# A minibinder on the helical face of a Streptomyces carrier domain

The surface that this binder covered was mostly helical, with exposed leucine, isoleucine and tryptophan side chains lying among small polar and acidic ones. It belonged to a carrier domain-containing protein from Streptomyces, of which the sequence here may be one domain.

Target: MSSAAQLHTCELLVARLIVRAMGHRGIAAPKPEELVEDAGLRTRDLSLFGLSSLDWIGLATQLEETIGAEIPDHVLISPEDRCVEGWAKAALTAQAAQARAPHRTH

Starting minibinder, 93 residues: SEEDKEALPELIAQQIKIPKLIDNGVDPAFVIEAIPIALEQLKALLKVVEFTPQQKKDAKAFLNKARSYLRKRPDAEKYADNVKLINELLGKL

All interfaces were generated by a model, and their effects on binding were predicted rather than measured.

Binder helix 1 ran across target I57 and T61, helix 2 covered target S53 and L54, and the connecting loop reached target D73 and I77. In each round, a script made one or more replacements in the best design so far, called the template.

## Helix 2 and target L54

Round 1 tried I37L/Q41E on helix 2. Binder I37 had rested against target L54, which binder Q41 only grazed. The variant scored above the starting design and became the template. Binder L37 kept the contact with target L54, binder A34 lost it, and binder E41 had no lasting partner. Leucine preserved a hydrophobic pairing with a different shape, but neither replacement could be credited alone.

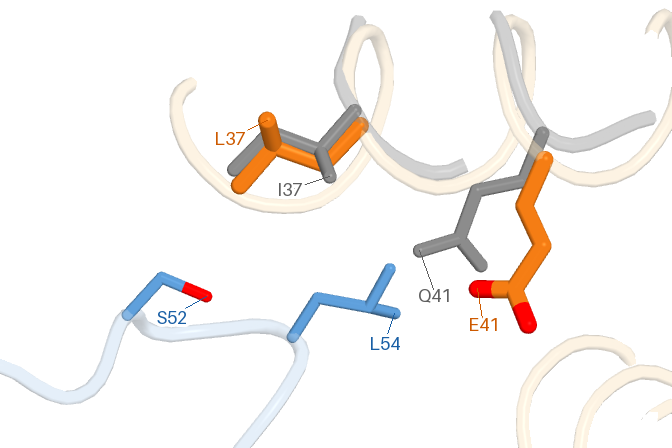
I37L/Q41E near target S52 and L54, with old side chains in gray, new ones in orange and target residues in blue. In every panel, a dashed line is a polar contact in that particular model; the text follows the consensus of the predictions, so the two can differ.

Round 2 made P36K, at a helix 2 position with no regular target contact. The modelled interaction got stronger, and the replacement was carried forward. The lysine also stayed clear of the target, although the backbone of binder A34 gained a hydrogen bond to target S53 and binder L21 left target D73. Proline cannot donate a backbone hydrogen bond, so removing it may have let the helix settle better.

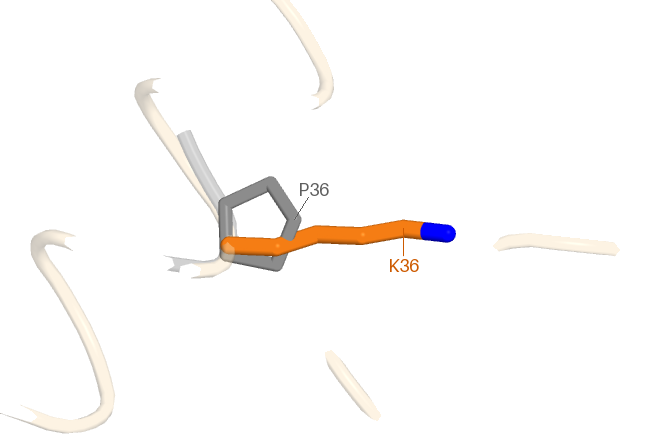
P36K, with no target residue near enough to draw.

## Along helices 1 and 2

Round 3 introduced E10S on helix 1, where the glutamate had just brushed target Q62. The design ranked far lower than the template. Serine found no partner, binder Q14 and K17 lost contact with target G58 and T61 respectively, and the backbone hydrogen bond from binder F30 to target S53 disappeared. Serine's weaker preference for helices may have mattered, since the faint original contact hardly explained such a drop.

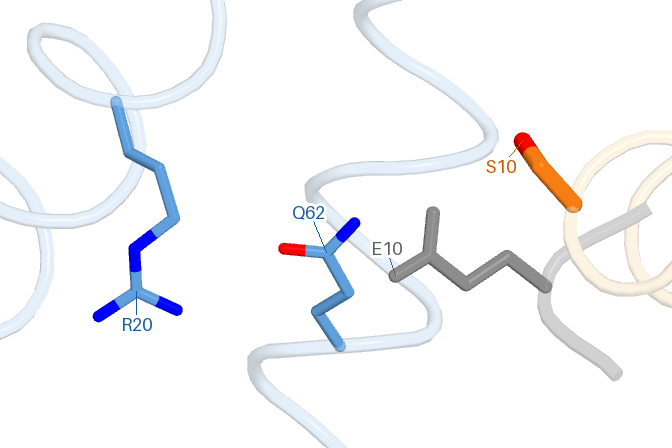
E10S beside target R20 and Q62.

Round 4 combined L21S/E33R. Binder L21, on helix 1, had nestled against target I57 and L76, while binder E33, on helix 2, touched target S53. The variant was much less likely to bind, by the model, and could not be placed reliably. Serine probably left a hydrophobic patch uncovered, though the charge reversal could also have contributed.

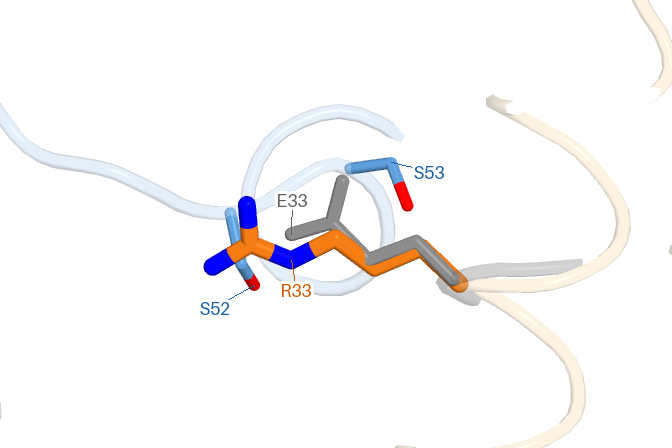
E33R near target S52 and S53, with the variant overlaid on the template's pose.

Round 5 changed two helix 1 lysines with K17Q/K20F. Binder K17 had lain across target I57 and T61 and formed a salt bridge with target E64, and binder K20 had paired with target E70. The result was a far poorer predicted binder, with no dependable placement. Neither new side chain was positively charged, so the loss of pairing with the target's glutamates was a plausible cause.

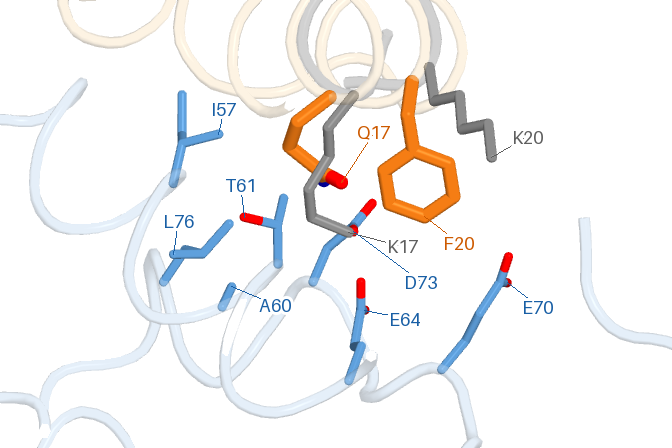
K17Q/K20F overlaid on the template's pose, near target residues including I57, T61, E64 and E70.

Round 6 tested A13E/L37Y. Binder A13, on helix 1, had touched target T61, and binder L37 had met target L54. This pair scored far below the template. Both contacts survived, the tyrosine also reached target S52, and binder E33 gained a hydrogen bond to the backbone of target S53. However, binder E13 sat close to target E65, and binder K17 lost target T61. Repulsion between the glutamates, or the bulk of the tyrosine, may have outweighed the added contacts.

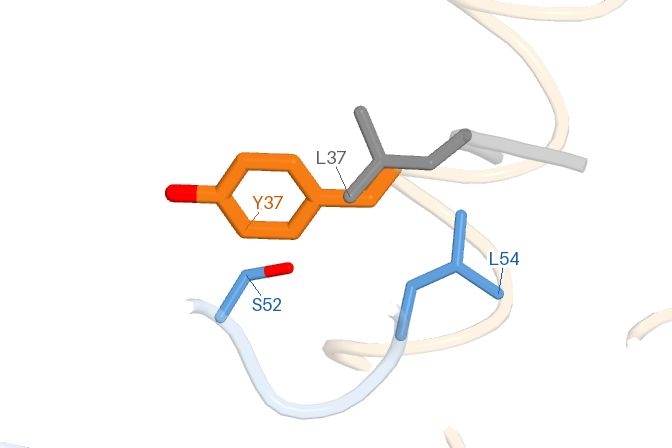
L37Y beside target S52 and L54.

Round 7 made Q14E/I18V on helix 1. Binder Q14 had hydrogen-bonded to the backbone of target L54 and fitted against target L54, I57 and G58, while binder I18 also touched target I57. The modelled interaction got much weaker, and the binder's position became uncertain. Glutamate lacks glutamine's hydrogen-bond donor, and valine has less reach than isoleucine, so either small change could have spoiled the fit.

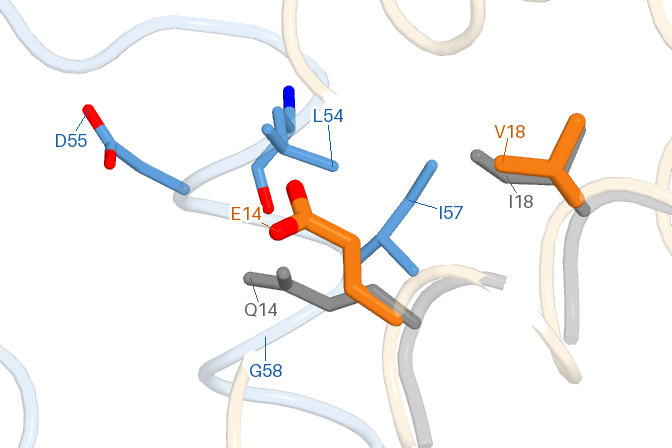
Q14E/I18V superimposed on the template's pose, with target L54, D55, I57 and G58.

Round 8 replaced two leucines with L21F/L37E. The first had contacted target I57 and L76, and the second target L54. The variant ranked far lower, and no trustworthy arrangement emerged. The ring may have crowded its site, or the glutamate may have been costly beside a hydrophobic side chain.

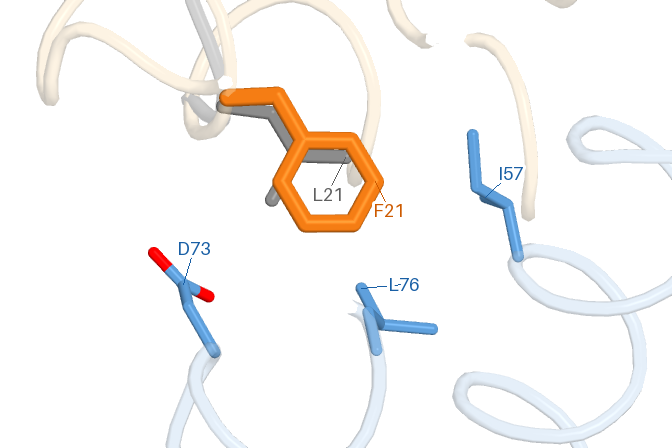
L21F near target I57, D73 and L76, overlaid on the template's pose.

Round 9 tried A34L/L37S on helix 2. Binder A34 had sat against target S53 and hydrogen-bonded to it through the backbone, with binder L37 on target L54. By the model, binding became much less likely. Binder L34 touched target S53, L54 and I57 without that hydrogen bond, and binder S37 still met target L54. On helix 1, Q14 lost target I57 and G58, and K17 lost target T61. The larger leucine may have displaced that helix, although this round could not separate its effect from the serine's.

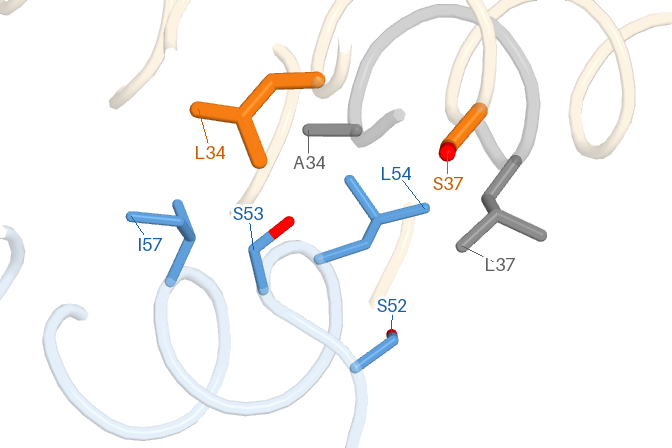
A34L/L37S with target S52, S53, L54 and I57.

## The outer positions and the hydrophobic centre

Round 10 made A59S/K84A on binder helices 3 and 4, where neither original residue had a persistent target contact. The design was a better predicted binder and became the template. Both new residues remained off the interface, while binder K17 gained contact with target A60. The contacts offered no clear explanation of how either replacement helped.

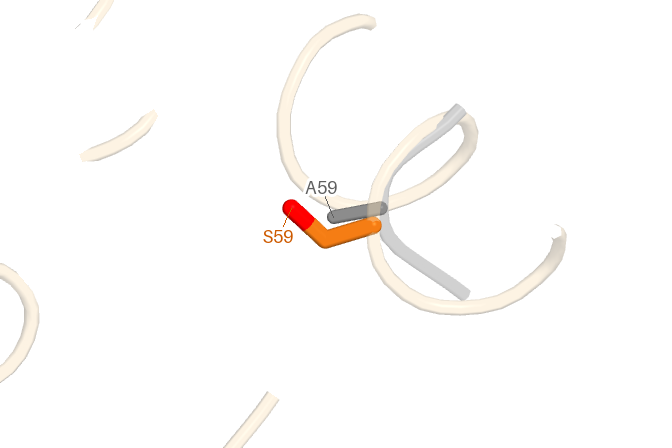
A59S, with no target residue within drawing distance.

Round 11 paired L21V/F30Y. Binder L21 had touched target I57 and L76. Binder F30, on helix 2, had lain among target S53, W56, I57, L76 and I77, with its backbone hydrogen-bonded to that serine. The variant scored far below the template and had no well-defined placement. Valine may have fallen short of its partners, or tyrosine's hydroxyl may have been poorly accommodated in a largely nonpolar site.

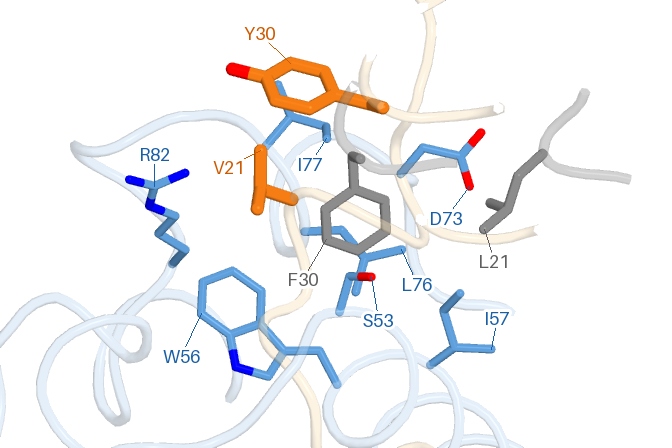
L21V/F30Y overlaid on the template's pose, near target residues including W56, I57, L76 and I77.

Round 12 introduced A7E/K72N on binder helices 1 and 3, at positions with no consistent target partner. The variant ranked about level with the template, which was retained. Neither new side chain engaged the target, although binder E33 gained a hydrogen bond to target S53. These positions probably tolerated the changes because they lay outside the contact surface.

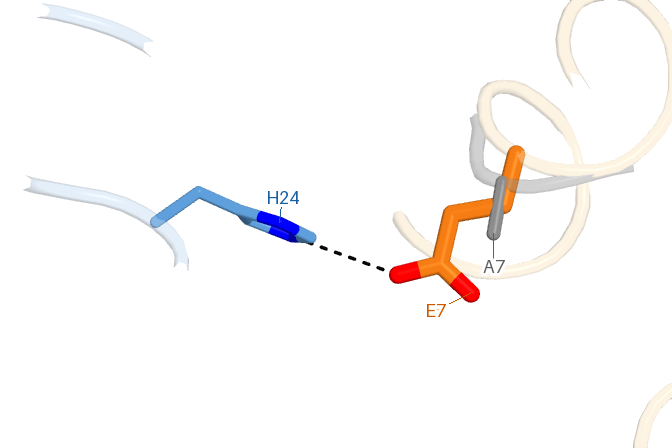
A7E with target H24.

Round 13 tested A34L alone, replacing the alanine that had touched and hydrogen-bonded to target S53. The modelled interaction became far weaker. Leucine again reached target S53, L54 and I57 and lacked the backbone hydrogen bond. Binder E33 gained a hydrogen bond to target S53, but binder K17 lost target A60 and T61, and binder L21 lost target I57. This replacement was therefore damaging by itself, probably because its bulk pushed helix 1 out of position.

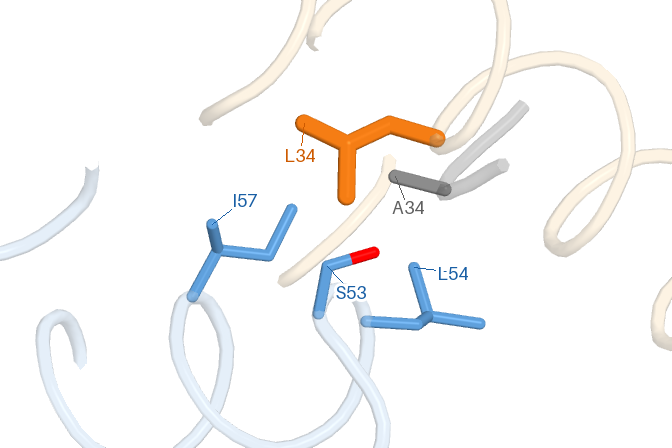
A34L beside target S53, L54 and I57.

Round 14 made L21W, where the leucine had rested on target I57 and L76. The design was a much poorer predicted binder, and its orientation was unresolved. Tryptophan was probably too large for the site, suggesting that shape mattered here as well as hydrophobicity.

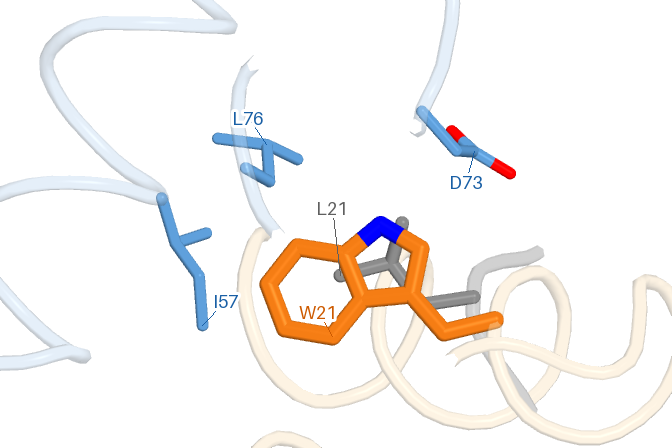
L21W with target I57, D73 and L76.

Round 15 combined A13L/F30R. Binder A13 had met target T61, and binder F30 had covered the patch around target W56, I57, L76 and I77. The variant ranked far lower, with no reliable binding arrangement. Putting a charge on that nonpolar patch was the likelier problem, though the leucine's contribution remained unknown.

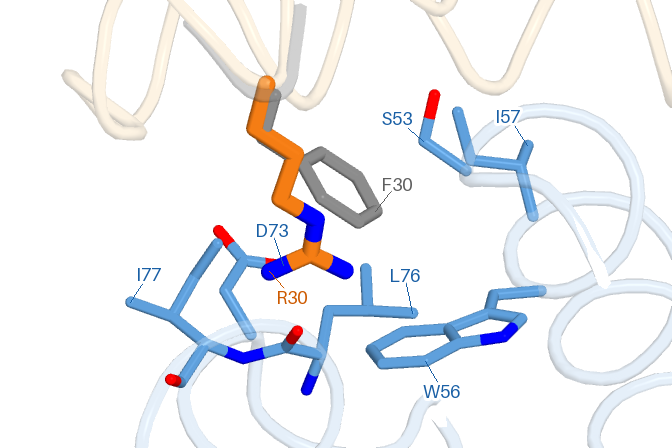
F30R superimposed on the template's pose, with target S53, W56, I57, D73, L76 and I77.

Round 16 tried L21M/F30S, changing two binder residues that had shared target I57 and L76. It scored far below the template, and the model could not position it with confidence. Serine could hardly have covered the surface that the ring had occupied, and flexible methionine may have fitted less well than leucine.

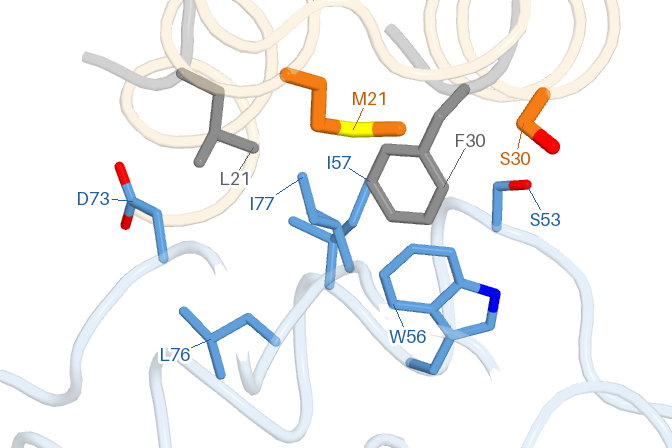
L21M/F30S near target residues including W56, I57, L76 and I77.

## The whole interface

The best design was the template from round 10, which carried P36K/I37L/Q41E/A59S/K84A and ranked far higher than the start. Its interface was predicted with confidence, and among its new residues only L37 steadily touched the target.

Final minibinder: SEEDKEALPELIAQQIKIPKLIDNGVDPAFVIEAIKLALEELKALLKVVEFTPQQKKDSKAFLNKARSYLRKRPDAEKYADNVALINELLGKL

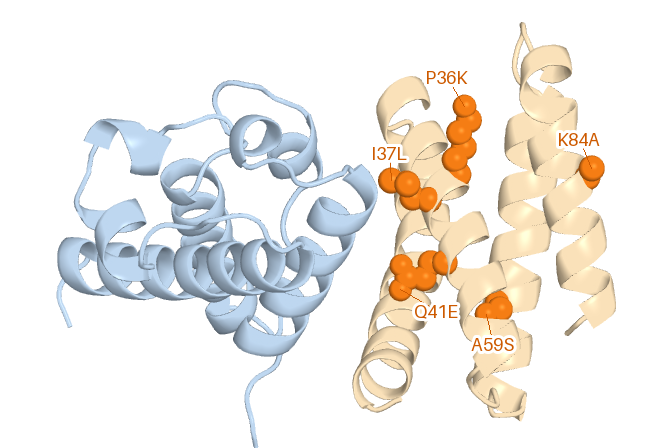
The final complex, with the target in pale blue, the binder in pale orange and side chains that differ from the start as orange spheres.

The predictions favored closely fitting hydrophobic side chains at the centre: binder F30 on target W56, I57, L76 and I77, binder I18 and L21 on target I57, and binder L37 and A38 on target L54. Around them, the favored design kept hydrogen bonds from binder Q14 to the backbone of target L54 and from binder N24 to target D73, with binder K17 and K20 opposite target E64 and E70. Many of these preferences were inferred from paired replacements, and binder N24 and A38 were never varied.

Single replacements gave the clearest guidance. On the binder, the predictions favored small alanine over leucine at 34, leucine over tryptophan at 21, glutamate over serine at 10, and lysine over proline at 36. More tentatively, they argued against polar or charged side chains on the hydrophobic patch, removing the lysines that faced the target's glutamates, and placing an acid beside target E65.